Mutating a nanobody against a C39 peptidase domain

The target is a cysteine peptidase family C39 domain-containing protein from Lactobacillales.

Target sequence: MKINYPHYVAQVDEADCGVAALAMILHNFGSVYPIAKLRDLARTTKQGTTALGLVKAAKHLGLDVTPIQADISLFDDPEITYPLIAHVIKDDLLHYCVVFKADQDYIYVADPDPATKVQKMTRDEFGRLWSGVSLLFSPAKGYTPQKEPLAGLMTMFRQLTNYKKDIS

Starting nanobody, numbered sequentially rather than by an antibody scheme: EVQLQESGGGLVQAGGSLRLSCAASGSISGFNAMGWYRQAPGKQREVVAVIFRSGSTHWVDSVKGRFTISRDNAKNTVYLQMNSLKPEDTAVYYCNVRDLRDGDKQEWGKGTLVTVSS

Folding the sequences together gives this model.
């Protein structure tokens, strides 16, 4: 019943599912970035993030990205690698999730929606939600993991203090 | 080292067909995917079609049903059959081999220009 994914990142709100999924991919490759930075790079709006926006953000951060349109037989292919981002339709809304594993019976999904989180789905269950659009990732030439501090109260306070000092 | 040689590009009227070929010199056994990418002026290079070592094929949505990727393993050659060509298909088409697990491991051809006139 409990399935864990060590690279799980929850969305902040519903518009952030794409960038939260991208954050999970980046974490898998050793990098951590604030969600606000990923929003800026992917040009996330109130309506969400486009697949093109995710591709551009990932490439900017040093990943090689192969966008594909596939059917469920993708998960029988021995050459496919995980994690990957899958575009799904959830309650008639466009959504992104991470597929981090598949076996003969199940597709293992990390959903940025914290009400769902991590689950396994039968291939039929996943196939009913999945649009077929997916993004495959690997490190590009020169990729170096980066760990940027999360924007928090203390980080914001330090930035404000430095700003006041520079003006003075 | 693998070298990729593209051929088959050119000028064609809308509705027409072209067949692109990409021959690889040397062993491609270290790569698990071959594909065709394209770059229109002012745009980023984008995937058109990919064939995995397993034989499975994948397309971008805009070309599904019009383009077919295939390979001849005996000749180390990948093909792109392009039918029902549209002016928006105008681009430089590049052959690529890559390892889906390591984006540093890839090779590119020099590209072949496809121009589709109305």
């Amino acid at each position: 019943m409990k399935i864990n994914y060590p690279h799980y990142v929850a969305q902040v709100d519903e518009a952030d599912c794409g960038v939260a999924a991208l954050a999970m991919i980046l974490h898998n490759f050793g990098s951590v970035y604030p969600i606000a930075k990923l929003r800026d790079l992917a040009r996330t709006t109130k309506q969400g993030t486009t697949a093109l926006g995710l591709v551009k953000a990932a490439k900017h951060l040093g990943l090689d990205v192969t966008p594909i349109q596939a059917d469920i037989s993708l998960f029988d292919d021995p050459e496919i690698t995980y994690p990957l981002i899958a575009h799904v339709i959830k309650d008639d809304l466009l959504h992104y999730c991470v597929v981090f594993k598949a076996d003969q019976d199940y597709i293992y999904v990390a959903d940025p929606d914290p009400a769902t989180k991590v689950q396994k789905m039968t291939r039929d269950e996943f196939g009913r939600l999945w649009s077929g659009v997916s993004l495959l990732f690997s490190p590009a030439k020169g990729y170096t993991p980066q760990k940027e501090p999360l924007a928090g109260l203390m980080t914001m306070f330090r930035q404000l203090t430095n700003y006041k000092k520079d003006i003075s | 080292e693998v070298q990729l040689q593209e051929s088959g590009g050119g000028l064609v009227q809308a509705g027409g067909s072209l067949r692109l070929s990409c021959a690889a010199s040397g062993s491609i056994s270290g790569f698990n995917a071959m594909g065709w990418y394209r770059q229109a002026p002012g745009k980023q290079r984008e995937v058109v079609a990919v064939i995995f070592r397993s034989g499975s094929t994948h397309w971008v949505d805009s070309v599904k049903g019009r383009f077919t990727i295939s390979r001849d393993n005996a000749k180390n050659t990948v093909y792109l059959q392009m039918n029902s060509l549209k002016p928006e298909d105008t681009a430089v088409y590049y052959c690529n081999v890559r390892d889906l697990r390591d984006g540093d491991k890839q090779e590119w051809g020099k590209g072949t220009l496809v121009t589709v006139s109305s």

All structures and binding effects here are predicted by computer, and none has been measured.

Is Leu100→Arg harmful or helpful? Very harmful, the prediction suggests. In the starting design, which is the first baseline, Leu100 of the binder's CDR3 loop lies lightly against the target's Thr66, Glu79, Thr81, Leu136, Phe137 and Ser138. With arginine, the candidate cannot be placed reliably on the target. A long, charged side chain probably fits this partly hydrophobic spot poorly, even with an acid nearby.

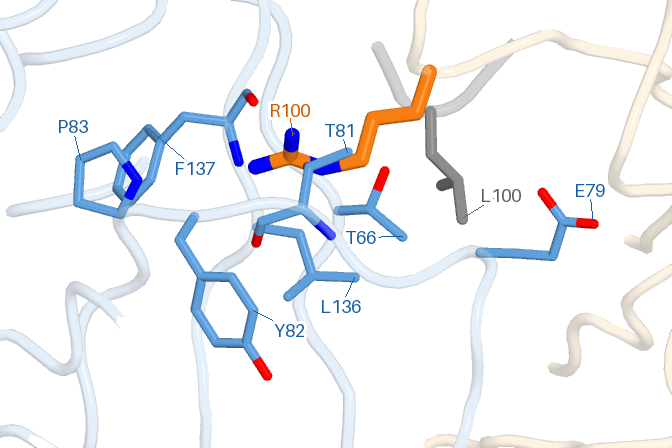
Leu100→Arg overlaid on the baseline pose near target Thr66, Glu79 and Leu136, with the old side chain gray, the new one orange and target residues blue. Each close-up shows one of several predicted models, with close polar atoms joined by dashes; the description keeps to bonds found in a majority of the models.

Compare the Trp59→Tyr + Arg98→Asp candidate with the baseline: which is predicted to bind more tightly? The baseline, by far. The binder's Trp59, in CDR2, makes a backbone-to-backbone hydrogen bond with target Gln69, and Arg98, in CDR3, forms a salt bridge with target Asp64. The candidate has no dependable binding pose. Tyrosine could in principle keep a backbone bond, so the charge reversal is the likelier cause, but this pair cannot separate the two.

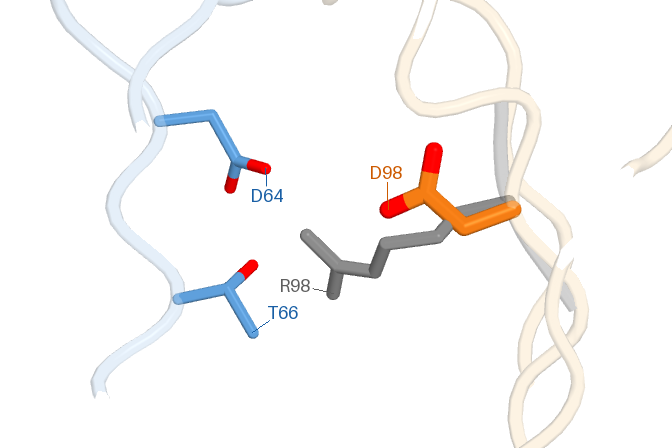
Arg98→Asp overlaid on the baseline pose beside target Asp64 and Thr66.

Does Arg101→Ile make this a better or a worse binder? A much worse one, as modelled. Arg101, in CDR3, forms a salt bridge with target Glu79 and rests against Thr81, both in a surface loop. Isoleucine brings a branched hydrocarbon with no charge to offer the acid, which may be why no convincing complex emerges.

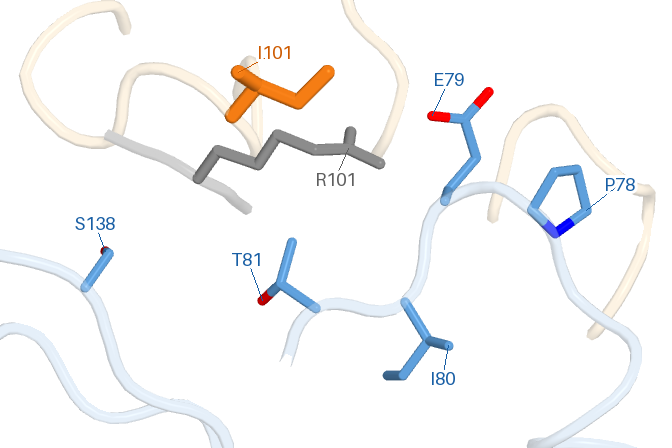
Arg101→Ile overlaid on the baseline pose by target Pro78, Glu79 and Thr81.

Is Asn32→Asp predicted to hurt or help? To hurt, severely. The binder's Asn32, in CDR1, lies against target Glu79 and hydrogen-bonds to it. With aspartate, the binder's placement becomes uncertain. The two side chains are almost the same shape, so chemistry is the likely explanation: an amide that can donate a hydrogen bond becomes an acid facing another acid.

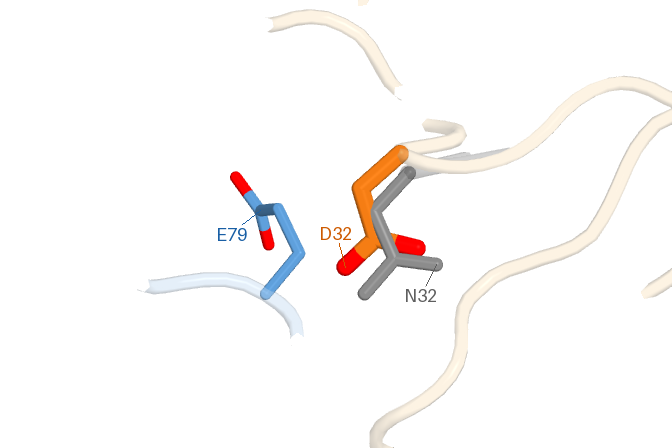
Asn32→Asp overlaid on the baseline pose next to target Glu79.

Set Arg98→Asp alone against the baseline: which is expected to bind more tightly? The baseline, by a wide margin. The binder gives up its salt bridge to target Asp64, presumably meeting repulsion instead, and no trustworthy pose remains. This mutation is enough to account for the earlier pair's result, leaving the effect of Trp59→Tyr unknown.

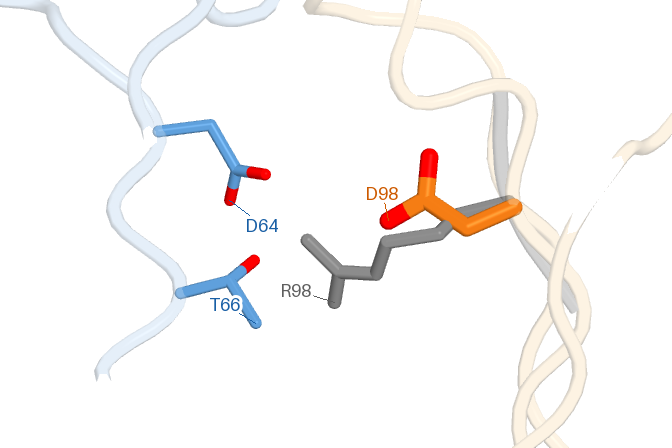
The single mutation Arg98→Asp overlaid on the baseline pose near target Asp64 and Thr66.

Would Arg101→Gly turn this into a better or a worse binder? A worse one, by prediction. The salt bridge to target Glu79 disappears, and glycine only grazes Thr81, Ser138 and Pro139. Yet the complex survives, and the setback is milder than with isoleucine. Losing the charge seems costly in itself, while an ill-suited side chain may cost more than an empty space.

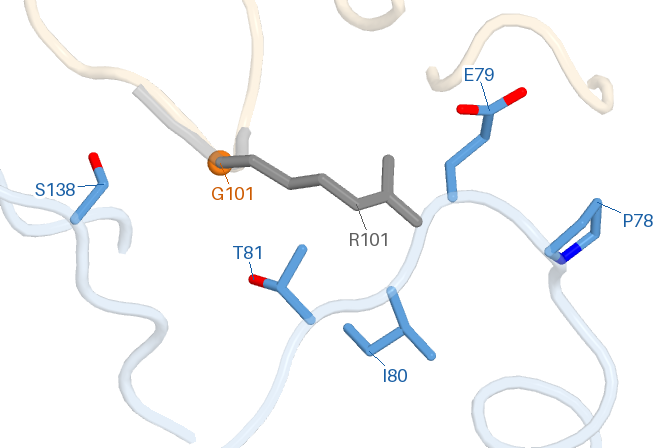
Arg101→Gly beside target Glu79, Thr81 and Ser138.

Is Arg101→Tyr harmful or helpful? Very harmful, judging by the model, which finds no reliable arrangement for the pair. Tyrosine is large and can donate a hydrogen bond, but it cannot reproduce arginine's salt bridge to target Glu79. Its rigid ring may also be hard to accommodate where a flexible chain lay against Thr81.

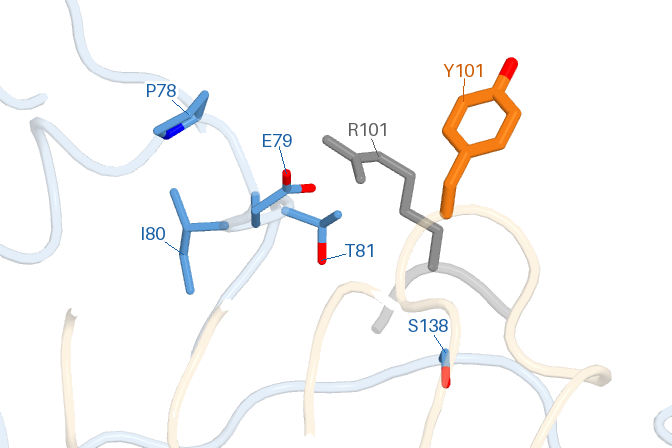
Arg101→Tyr overlaid on the baseline pose near target Glu79, Ile80 and Thr81.

Compare the Phe52→Ile candidate with the baseline: which has the stronger predicted binding? The baseline, by a long way. The binder's Phe52, in CDR2, presses against target Asp77, whereas isoleucine only brushes Asp77 and Ile80. Binder Val50 gains contact with target Thr66, but Arg53 loses its packing against Glu79, His58 its packing against Ile68, and Asp104 its backbone bond to Pro139. The broad ring may help seat the whole binder.

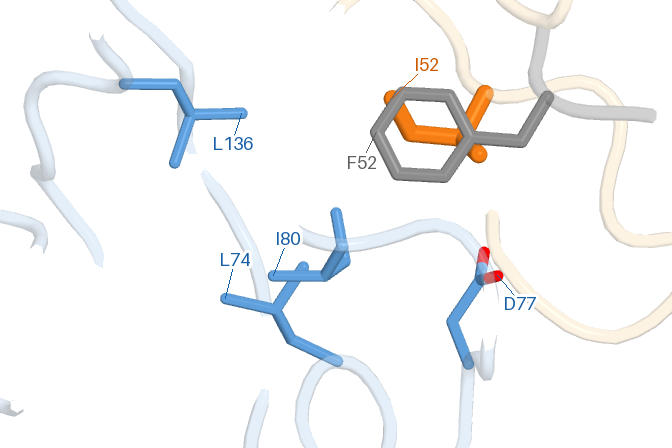
Phe52→Ile among target Leu74, Asp77, Ile80 and Leu136.

Can you assess whether Ser56→Leu makes a better or a worse binder? A worse one, according to the computation. The binder's Ser56, in CDR2, hydrogen-bonds to target Asp77. Leucine still lies against that residue but has no hydroxyl to offer. Nonpolar contact is apparently a poor substitute for a hydrogen bond to a carboxylate.

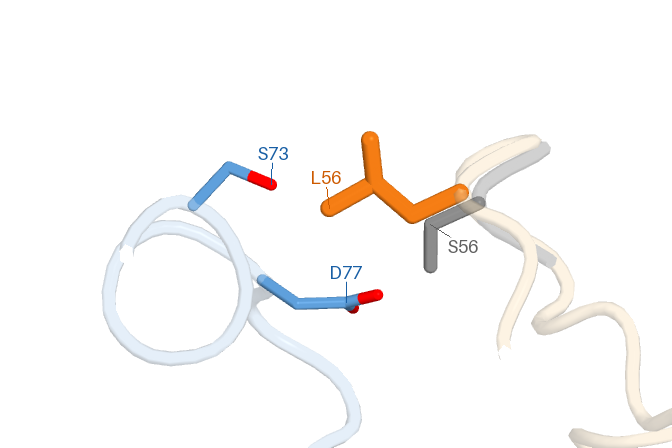
Ser56→Leu beside target Ser73 and Asp77.

Is Leu100→Tyr + Asp102→Glu harmful or helpful? Very harmful, in the prediction. Both CDR3 residues begin with only light contacts, Leu100 around target Thr66 and Leu136, and Asp102 with Ser138 and Pro139. The candidate finds no well-defined pose. Tyrosine, like arginine before it, may be too large for position 100, but the longer acid at 102 could share the blame.

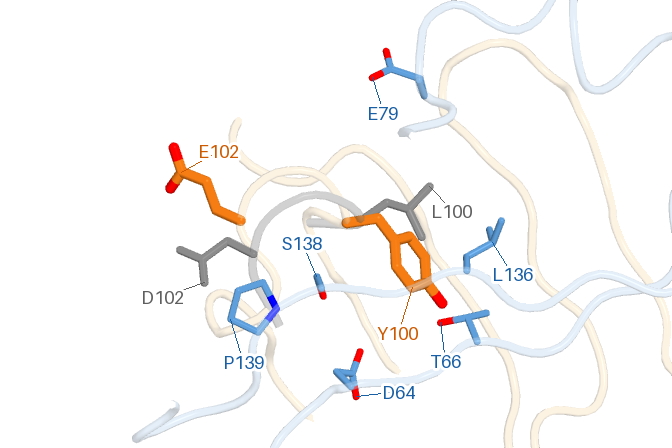
Leu100→Tyr + Asp102→Glu overlaid on the baseline pose near target Thr66, Leu136, Ser138 and Pro139.

Between Ser56→His + Asp104→Trp and the baseline, which is modelled to bind more tightly? The baseline, by far. Ser56 normally bonds to target Asp77, while the binder's Asp104, in CDR3, makes a backbone hydrogen bond with target Pro139 and lies against Lys141. With rings at both positions, the model cannot settle on a complex. Either could crowd its neighbours, and neither is tested alone.

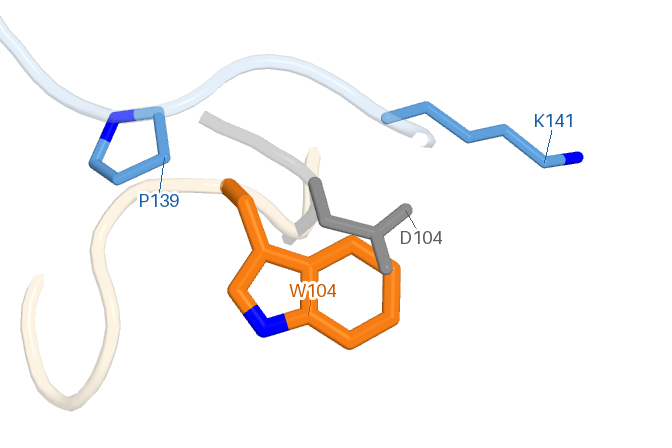
Asp104→Trp overlaid on the baseline pose by target Pro139 and Lys141.

Does Arg101→Lys + Gly103→Tyr give a better or a worse binder? A far worse one is predicted, with no dependable pose. Lysine keeps the charge that Arg101 offers target Glu79, though with less reach. The binder's Gly103, also in CDR3, comes close enough to hydrogen-bond through its backbone to target Ser138 and Pro139, and a ring could obstruct that approach. The pairing leaves lysine's own effect unresolved.

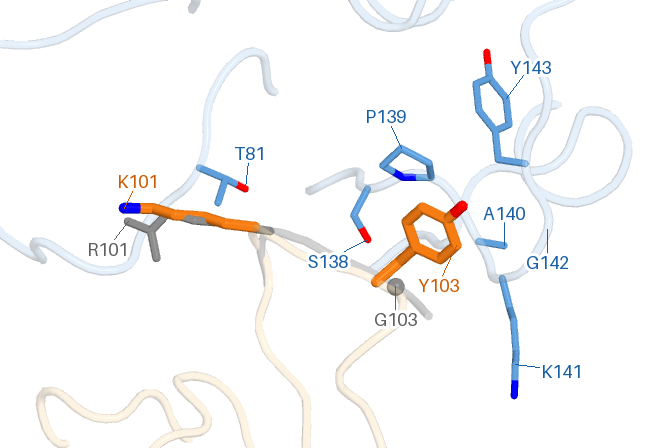
Arg101→Lys + Gly103→Tyr near target Thr81, Ser138, Pro139 and Lys141.

Is Val50→Leu + Arg98→Lys harmful or helpful? Helpful, the prediction suggests, and this candidate becomes the baseline. Lys98 preserves the salt bridge to target Asp64 and adds a hydrogen bond to Thr66 on the same strand. In CDR2, Val50 only skims target Thr66, while the longer leucine also lightly reaches Ile68. Binder Phe52 gives up its contact with Asp77. The added hydrogen bond is a plausible source of the gain, but neither mutation can be credited alone.

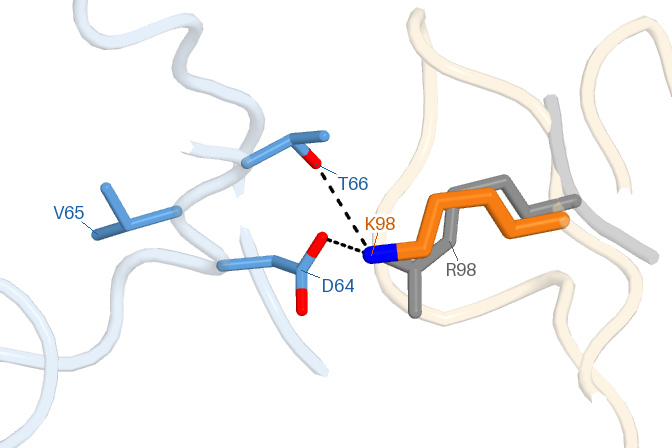
Arg98→Lys beside target Asp64, Val65 and Thr66.

Compare Gly103→Lys with the new baseline: which is expected to bind more tightly? The baseline, by a large margin. Glycine's backbone bonds to target Ser138 and Pro139 give way to an unresolved pose. Glycine takes up minimal room and allows backbone angles that other residues resist, so this stretch of CDR3 probably needs one or both properties. That would fit the earlier Tyr103 candidate too.

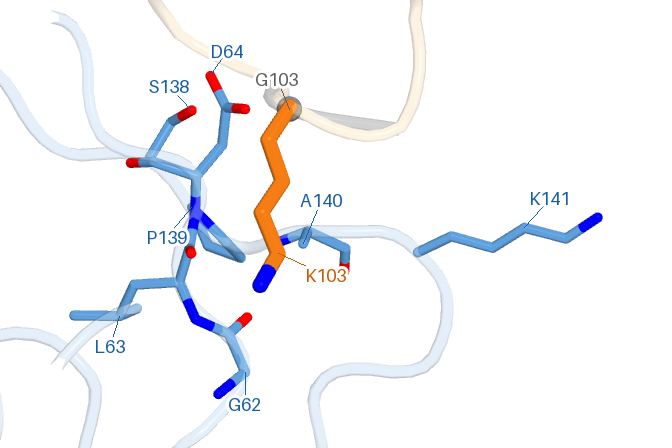
Gly103→Lys overlaid on the baseline pose near target Asp64, Ser138 and Pro139.

Would Asn32→His make this a better or a worse binder? A much worse one, as computed. Histidine stays against target Glu79 but loses asparagine's hydrogen bond, and binder Leu100 loses the packing it has against target Thr66 in this baseline. Histidine can donate hydrogen bonds, but its ring apparently lacks the right geometry here. Together with the aspartate result, this points to a need for a compact, well-aimed donor.

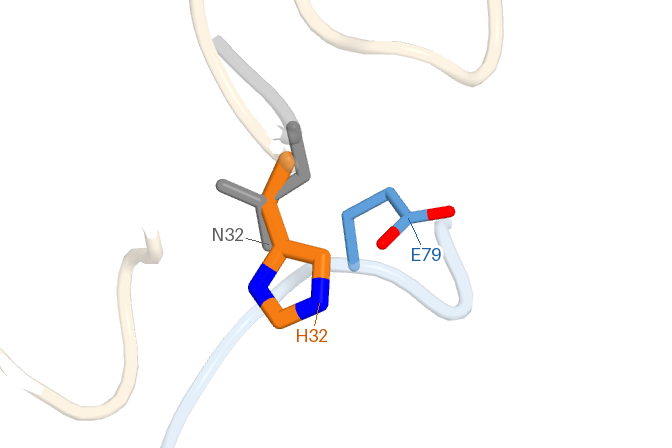
Asn32→His next to target Glu79.

Is Phe52→Leu predicted to be harmful or helpful? Very harmful. In this baseline the binder's Phe52 rests against target Ile80, and leucine does the same, so the contacts do not explain the drop. Since isoleucine also fares badly, the ring's size or flatness may matter more than hydrophobicity alone.

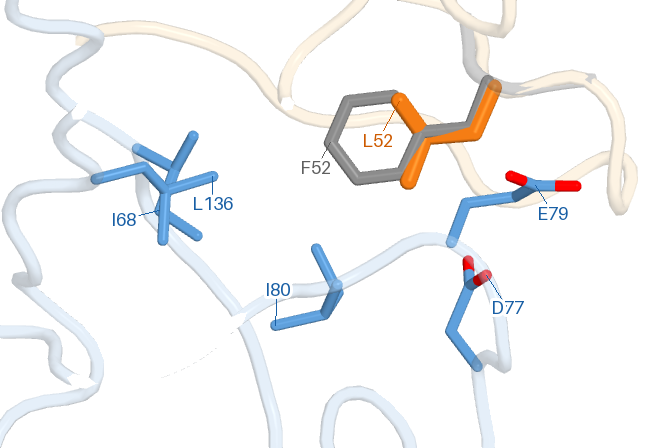
Phe52→Leu among target Ile68, Asp77, Glu79, Ile80 and Leu136.

Set Asp104→Arg against the baseline: which is predicted to bind more tightly? The Arg104 candidate, which becomes the baseline. Asp104 by now only lies against target Lys141. Arginine keeps that contact, adds packing against Pro139 and restores the backbone hydrogen bond to Pro139 seen in the starting design. Charge alone would favor an acid beside lysine, so the gain more likely comes from arginine's long chain lying along the surface and from better backbone alignment.

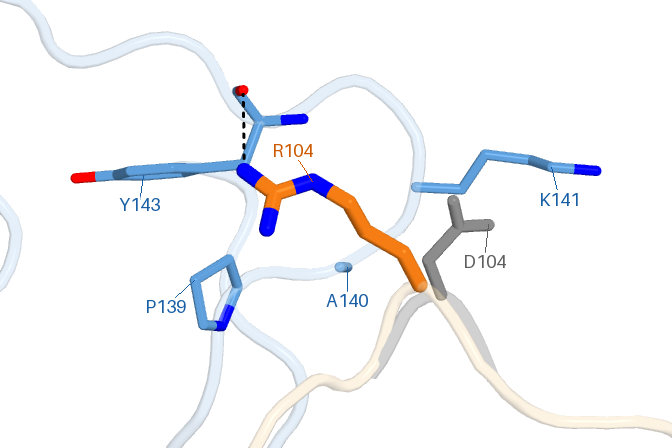
Asp104→Arg beside target Pro139, Ala140, Lys141 and Tyr143.

The best design overall carries Val50→Leu + Arg98→Lys + Asp104→Arg. It is predicted to bind far better than the starting nanobody, and its interface is modelled with confidence.

Final sequence: EVQLQESGGGLVQAGGSLRLSCAASGSISGFNAMGWYRQAPGKQREVVALIFRSGSTHWVDSVKGRFTISRDNAKNTVYLQMNSLKPEDTAVYYCNVKDLRDGRKQEWGKGTLVTVSS

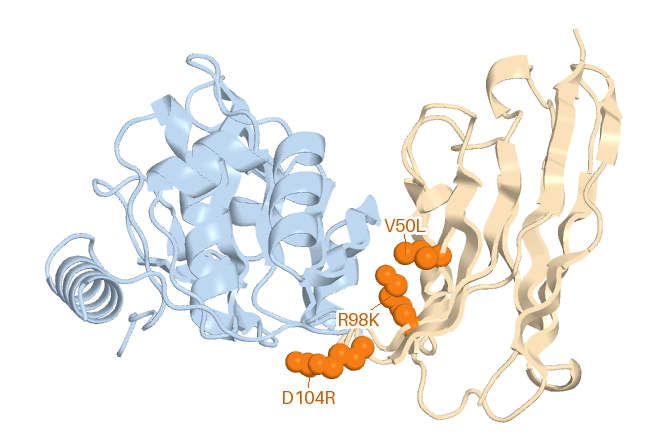
The final complex, with the target pale blue, the binder pale orange and the side chains that differ from the start as orange spheres.

What does this target want from a binder? The predictions favor hydrogen-bond donors and positive charges facing its acids. Target Glu79 is the hub, held by a hydrogen bond from binder Asn32 and salt bridges from Arg53 and Arg101. Target Asp77 takes hydrogen bonds from the small hydroxyls of Ser54 and Ser56. Target Asp64 pairs with a positive residue at binder position 98, where lysine, introduced together with Leu50, also reaches Thr66. Binder Gln106 adds a further hydrogen bond to Asp64.

Shape counts as well. The predictions favor an aromatic ring at binder position 52, and leucine at 100 against target Thr66, Glu79 and Leu136. They favor glycine at 103 and arginine at 104, whose backbones both bond to target Pro139. Binder Gln44, Val47 and His58 complete the interface against target Lys56, Pro67 and Ile68 respectively, though none is varied here.

The modelled results argue against acids at binder positions 32 and 98, histidine at 32, aliphatic replacements at 52, leucine at 56, uncharged residues at 101, and larger side chains at 100 or 103. Keeping a contact is no guarantee either: several of the poorer candidates still touch the same target residue with a different side chain.